# Designing a minibinder against endoribonuclease YbeY

A lysine lies on a strand of the bacterial endoribonuclease YbeY, just past a leucine and an isoleucine, offering both a greasy stem and a charged tip. What should a binder place against it, and against the loops and helices around it?

The target sequence is: MEILIKNQQKIAKIYRRRIREIIKNIIQYLKVDEKTEISILFTDDKFIKSLNKKYRGINKSTDVLTFNLEEGDLIFPEVDKNKLLGDIVVSVETAQRQANNLNHNLEKELAILLIHGLLHLIGYDHEEDRDNKIMQVKENEILDTFDL

Our starting minibinder, with 73 residues and three helices, is: SNRYLGFFRPVLNFQLDEALKKISGASAEILFVEIMIKYFESFAEEDDDDEENKTFVAEALAELREELRRLQQ

Modelled complex:
């Protein structure tokens, strides 16, 4: 499994080995194909706001954005779509504020956001409040498997 | 088919669109590969506790530089 992690911010230290462990555990719990490839971008509010505006029409920062392979502009050579799950973009700035507000450390908050992003990429749908509750239960189940 | 072209696609497409506004006559494919090379080169500037990224980045750069050479003939 290829998990490519890019850190584009200096608000907090990102421990890529630990993040990779977290993602591998989520993928294993969800029984996703181990040949799956994913990219993670850790950024700030300014950059994630620009992505949210470009791709969602929302001129506002957010904690996490996910992009499956079908959402990209396809002016490039075809890529092997069989393995690439997609991209997860996290604002560490927002994650830090959420961790502080919820009285837990940044690592736990990043795990919550990564679980959320991965559930989205595998096709969990957020159409209504009921789906949000089901997803939140699933997120808590996965989170409880970590020593956080 | 270069498997590295799919990673961070929305981020790199954002950068490509901004670059295309400033440069007339450029091949979008060449410009995208150049943007990707610079993006992967920027991994060397990070505090890195992960050997897996270093190997992947080195392989990606080698293949992207070869692709750039092929496109420029």
């Amino acid at each position: 499994m290829e998990i490519l992690i890019k850190n584009q911010q200096k608000i907090a230290k990102i421990y890529r080995r630990r993040i990779r462990e977290i993602i591998k555990n989520i993928i294993q719990y969800l029984k996703v194909d181990e040949k799956t490839e994913i990219s993670i971008l850790f950024t700030d509010d300014k950059f994630i706001k620009s992505l949210n505006k470009k791709y969602r029409g929302i001129n506002k920062s957010t904690d996490v954005l996910t992009f499956n392979l079908e959402e990209g502009d396809l002016i490039f050579p075809e890529v092997d779509k069989n393995k690439l799950l997609g991209d997860i973009v996290v604002s560490v700035e927002t994650a830090q504020r959420q961790a502080n507000n919820l009285n837990h450390n940044l690592e736990k908050e990043l795990a919550i956001l990564l679980i959320h992003g991965l559930l989205h990429l595998i096709g969990y749908d957020h159409e209504e409040d009921r789906d949000n509750k089901i997803m939140q239960v699933k997120e808590n189940e996965i989170l409880d498997t970590f020593d956080l | 088919s270069n498997r590295y072209l799919g990673f961070f696609r929305p981020v790199l497409n954002f950068q490509l669109d901004e670059a295309l506004k400033k440069i007339s006559g450029a091949s979008a494919e060449i410009l995208f590969v150049e943007i990707m090379i610079k993006y992967f080169e920027s991994f060397a500037e990070e505090d890195d506790d992960d050997e897996e990224n270093k190997t992947f980045v080195a392989e990606a750069l080698a293949e992207l530089r070869e692709e750039l050479r092929r496109l420029q003939q």

Every structure and binding outcome here comes from prediction, and none from experiment. Each variant is built on the baseline, the best design so far, and its substitutions carry forward only if it improves on that baseline.

## E29Y

What does E29Y do to affinity? Nothing meaningful is predicted, so the baseline stands. In binder helix 2, the glutamate rests against target P77, while the tyrosine leans on neighbouring F76. Trading one loop contact for another seems to gain little.

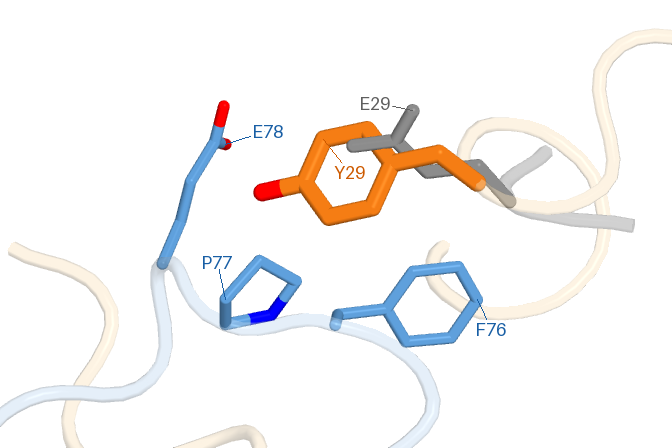
E29Y near target F76, P77 and E78, with the old side chain gray, the new one orange and target residues blue. Each close-up shows one of several predicted models, with close polar atoms joined by dashes; the discussion ignores those that don't recur across predictions.

## D50E+F56R

Should we prioritize D50E+F56R? No, predicted binding falls. Binder loop residue 50 loses its salt bridge to target R20. In helix 3, the new arginine pairs with target E2 but gives up the phenylalanine's packing against L4. Either loss could be responsible.

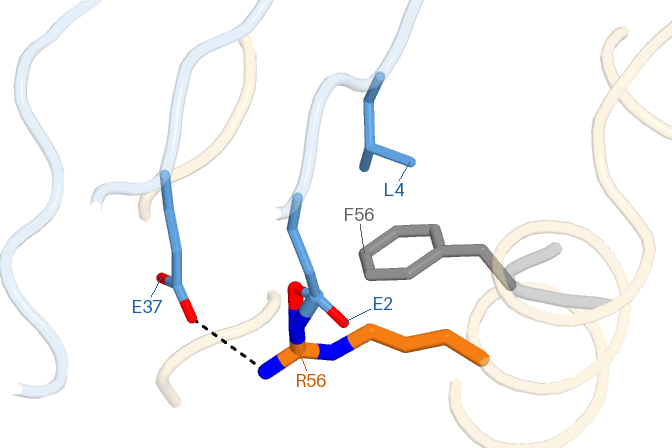
F56R beside target E2, L4 and E37.

## F7M+F32I+F43E

Which way does F7M+F32I+F43E shift affinity? Downward, by prediction. The binder loses rings that cover the target's strands around L4 and K6 and its loop at F76. No reliable bound arrangement emerges, so we cannot apportion the blame.

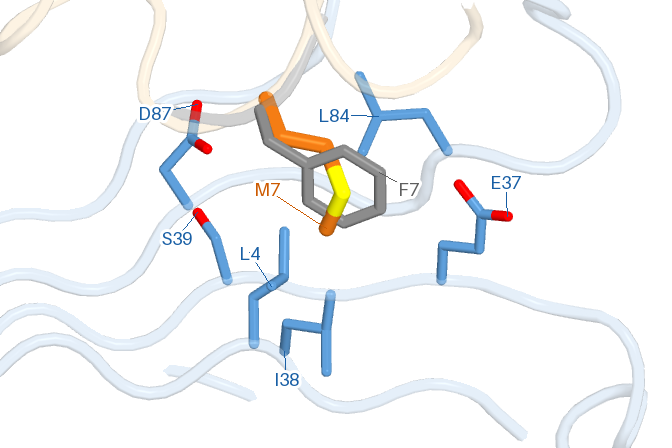
F7M among target L4, E37, S39 and L84.

## R3K+D48N

What happens to affinity with R3K+D48N? It is predicted to rise, and both loop substitutions join the baseline. Binder residue 3 loses its salt bridge to target E37, while residue 48 exchanges a salt bridge with target R16 for simple packing. These contacts do not explain the gain.

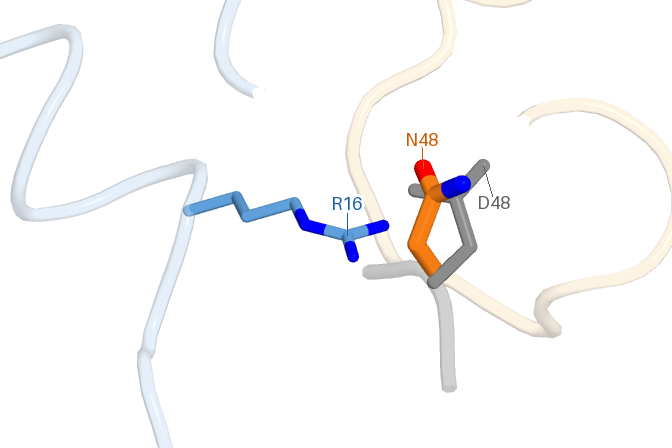
D48N next to target R16.

## R9S

Is R9S worth making? No, predicted binding drops sharply. In helix 1, binder R9 lies against target L74, and with serine the binder finds no dependable placement. Serine may simply be too short to reach that loop.

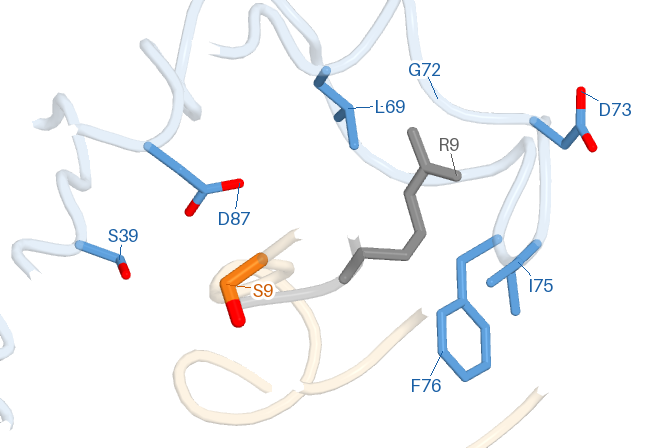
R9S with target G72, D73, I75, F76 and D87.

## N48D

Where does N48D send affinity? Downward in the model, although it restores the salt bridge to target R16. This reversal isolates binder position 48: with the rest held constant, asparagine is preferred. Perhaps this very acidic binder loop benefits from carrying less charge.

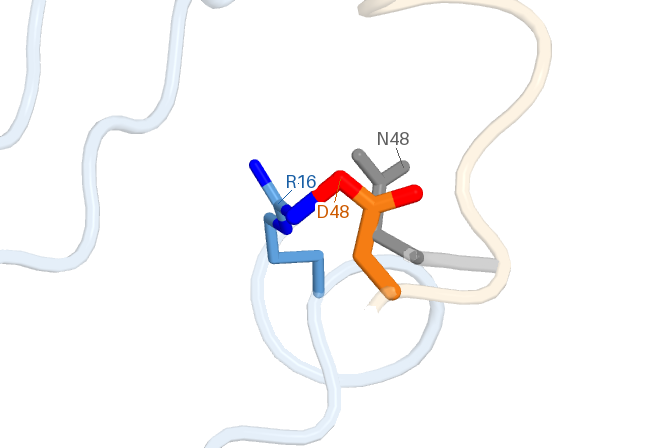
N48D alongside target R16.

## F8M+F14Y+E52Q

How does F8M+F14Y+E52Q affect affinity? It lowers the predicted affinity. Methionine at binder loop position 8 keeps touching target S39 and L41 but leaves L4 and K6. Binder Y14 adds a hydrogen bond to target S50, while binder Q52 forfeits salt bridges to target R20 and K24. The losses plausibly outweigh the addition.

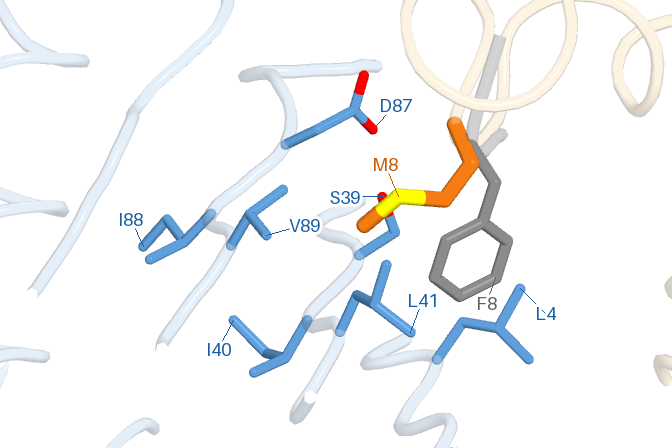
F8M amid target L4, S39, I40, L41 and D87.

## F7A+R9Y+E46Q

Does F7A+R9Y+E46Q deserve priority? No, expected binding falls steeply, and the complex becomes uncertain. In the baseline, binder F7 nestles among target L4, E37, I38 and L84, binder R9 meets target L74, and binder E46 pairs with target R16. Disturbing them together hides which matters most.

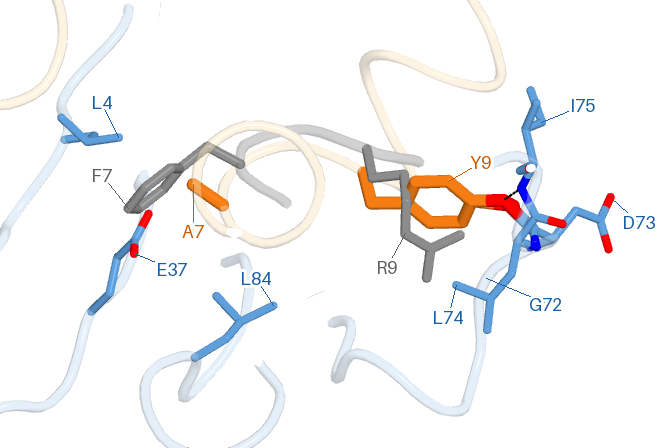
R9Y and F7A with target L4, E37, L74 and L84.

## F8Y+F43E

In which direction does F8Y+F43E move affinity? Down, the prediction says. Binder Y8 keeps the ring's packing and adds a hydrogen bond to the backbone of target K6. In helix 2, binder E43 leaves target I5 and forms salt bridges with K6 and R16, while binder E46 loses its own to R16. The new polar contacts may partly just replace old ones.

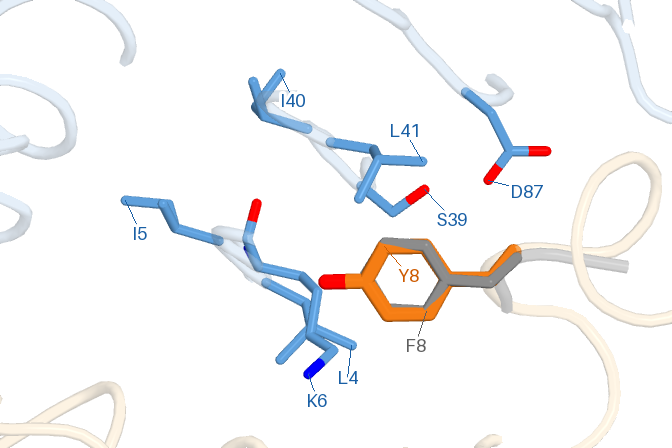
F8Y against target L4, K6, S39 and L41.

## F8Y+N53R

What does F8Y+N53R do to affinity? It greatly lowers it in the model, leaving no trustworthy pose. Binder N53, in helix 3, hydrogen-bonds to target R20 and the backbone of I5. An arginine there could crowd the strand and repel R20, though the tyrosine may share the blame.

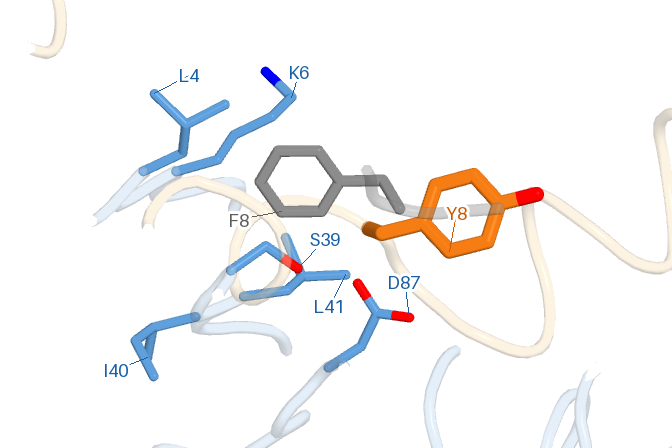
F8Y, with the variant laid onto the earlier design's pose, near target L4, K6, S39 and L41.

## F8N

Should F8N go forward? No, computed binding is much weaker. The binder's backbone still hydrogen-bonds to target D87 and now also to S39, but the ring's packing over target L4, K6, S39 and L41 vanishes. This lone substitution suggests that the strand surface needs hydrophobic cover.

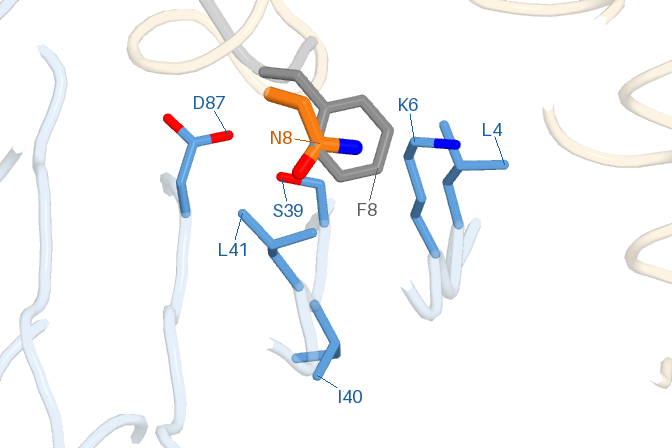
F8N facing target L4, K6, S39, L41 and D87.

## F56M

Which way does F56M push affinity? Upward, by prediction, and it enters the baseline. In helix 3, methionine keeps the contacts with target E2 and L4 and also reaches I3. A flexible hydrophobic chain may follow this strand better than a rigid ring. Elsewhere, binder K3 gains a salt bridge to target E2.

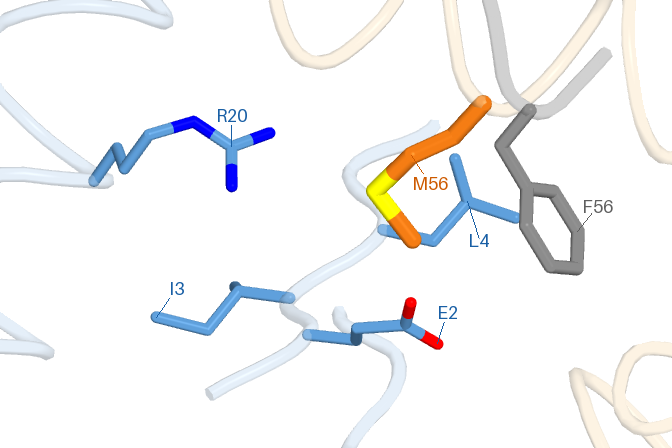
F56M beside target E2, I3, L4 and R20.

## V11E+Y39Q

What becomes of affinity with V11E+Y39Q? A large fall is predicted. In helix 1, binder E11 still touches target F47 and gains polar bonds to K6 and Q8, while binder Q39, in helix 2, only grazes the K6 that tyrosine lay against. Placing a charge beside F47 may be costly, as may uncovering the lysine's stem.

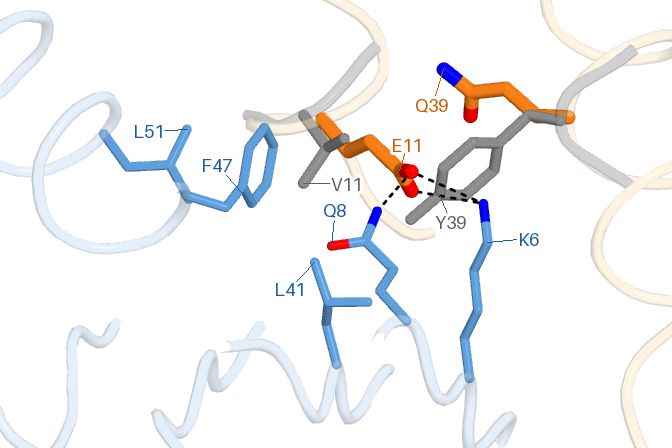
V11E and Y39Q around target K6, Q8, L41 and F47.

## F14Y+Y39F+F43E

Would you prioritize F14Y+Y39F+F43E? You should: predicted binding rises, and this becomes the baseline. Binder Y14 lies along the target helix at F47, S50, L51 and K54, hydrogen-bonding to S50. Binder F39 keeps a ring on target K6, and binder E43 bonds to target R16 and the backbone of N7.

F14Y and F43E each appear earlier in a losing combination, so a substitution cannot be judged by its group alone. Nor can any one take the credit here.

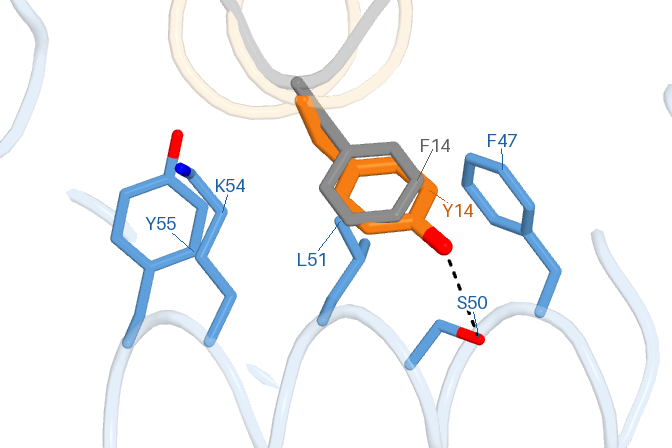
F14Y along target F47, S50, L51, K54 and Y55.

## Q15E+E43K+M56I

Where does Q15E+E43K+M56I take affinity? Far downward, in the model. Binder residue 15 stays against target F47, but lysine at 43 loses the bonds to target N7 and R16, and isoleucine at 56 misses target I3. Positive charge near the target's K6 and R16 is a reasonable suspect, though it is not tested alone.

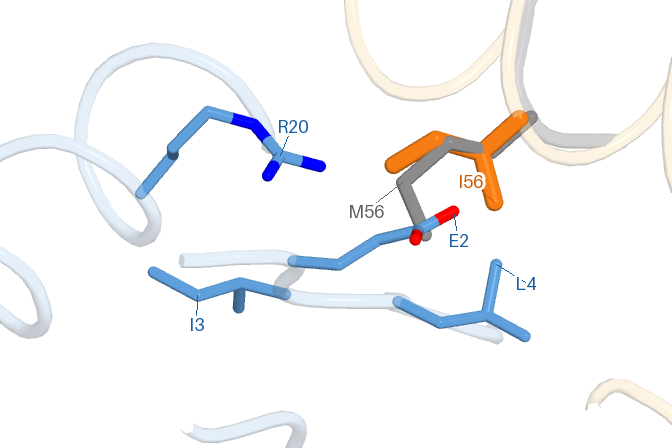
M56I near target E2, I3, L4 and R20.

## F7H+E43L+M56I

How does affinity respond to F7H+E43L+M56I? It is predicted to drop heavily. Binder H7 hydrogen-bonds to target E37 and S39 but no longer touches I38 or L84. Binder L43 cannot pair with target R16, and binder I56 retains only target E2. Thinner hydrophobic cover and the lost salt bridge may both contribute.

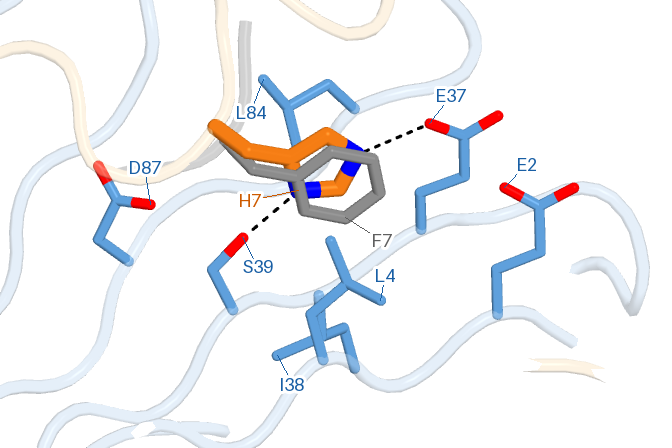
F7H among target L4, E37, I38, S39 and L84.

## E29K

Is E29K one to make? No, expected binding is far weaker, with no convincing docked structure. Binder E29 sits against target F76 in this baseline. Since tyrosine is tolerated here in the starting design, the trouble may be the added positive charge, though the contacts do not show why.

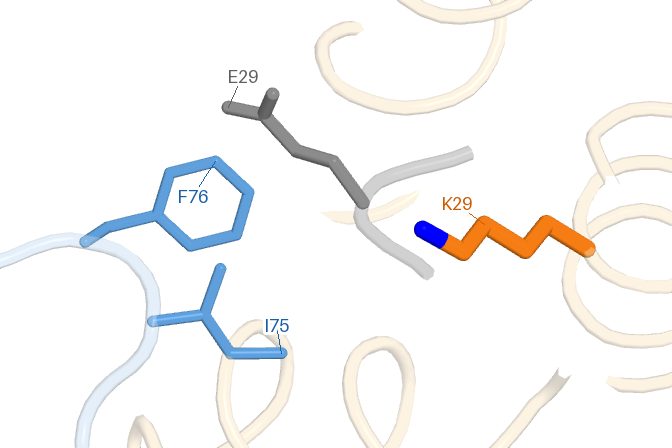
E29K, with the variant laid onto the earlier design's pose, beside target I75 and F76.

## R9L+D49T+E52L

In which direction does R9L+D49T+E52L shift affinity? Steeply downward, by prediction. Binder L9 loses touch with target L74, binder T49 drops the hydrogen bonds to the backbone of target R16 and R17, and binder L52 gives up salt bridges to target R20 and K24. Any of these could matter.

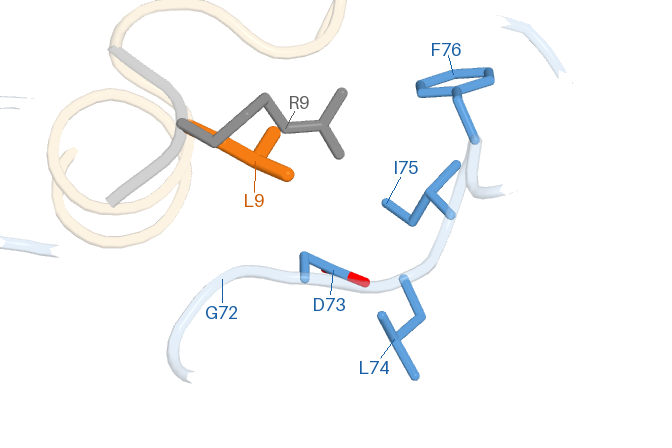
R9L by the target loop from G72 to F76.

## F39D+D47W

What does F39D+D47W do to affinity? It lowers predicted affinity markedly, and the binder's position becomes unclear. The variant removes both the ring on target K6 and the loop aspartate that pairs with target K13. An acid offered to K6 does not appear to make up for them.

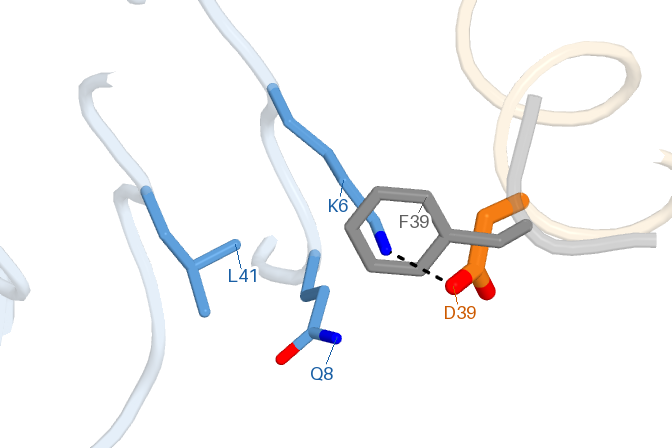
F39D near target K6, Q8 and L41.

## What YbeY wants from a binder

The best design is R3K+F14Y+Y39F+F43E+D48N+F56M. It is predicted to bind far better than the start, with a confidently modelled interface.

Its sequence is: SNKYLGFFRPVLNYQLDEALKKISGASAEILFVEIMIKFFESEAEEDNDDEENKTMVAEALAELREELRRLQQ

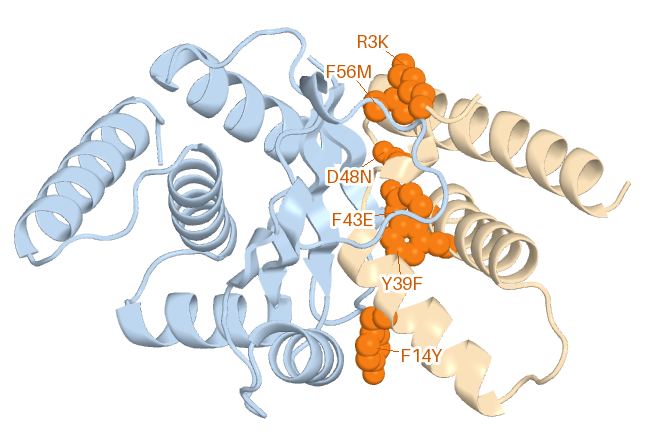
The whole final complex, with the target pale blue, the binder pale orange and the side chains that differ from the start as orange spheres.

The predictions favor hydrophobic cover for the target's strands around L4, K6 and L41: phenylalanines at binder positions 7, 8 and 39, and methionine at 56. Single substitutions support the choices at 8 and 56, while the others rest on combinations. In binder helix 1, the preferred design keeps arginine at 9 against target L74, with valine at 11 and tyrosine at 14 beside target F47.

Facing the target's basic K13, R16, R20 and K24, the predictions favor a largely acidic binder surface, including positions 43, 46, 47, 50 and 52, but with neutral asparagine at 48 and the asparagine at 53 retained.

They disfavor small polar residues at binder positions 8 and 9, lysine at 29 and, less certainly, positive charge at 43 or 53. They also caution against trading packing for polar bonds, since several variants gain a salt bridge or hydrogen bond and are still predicted to bind more weakly.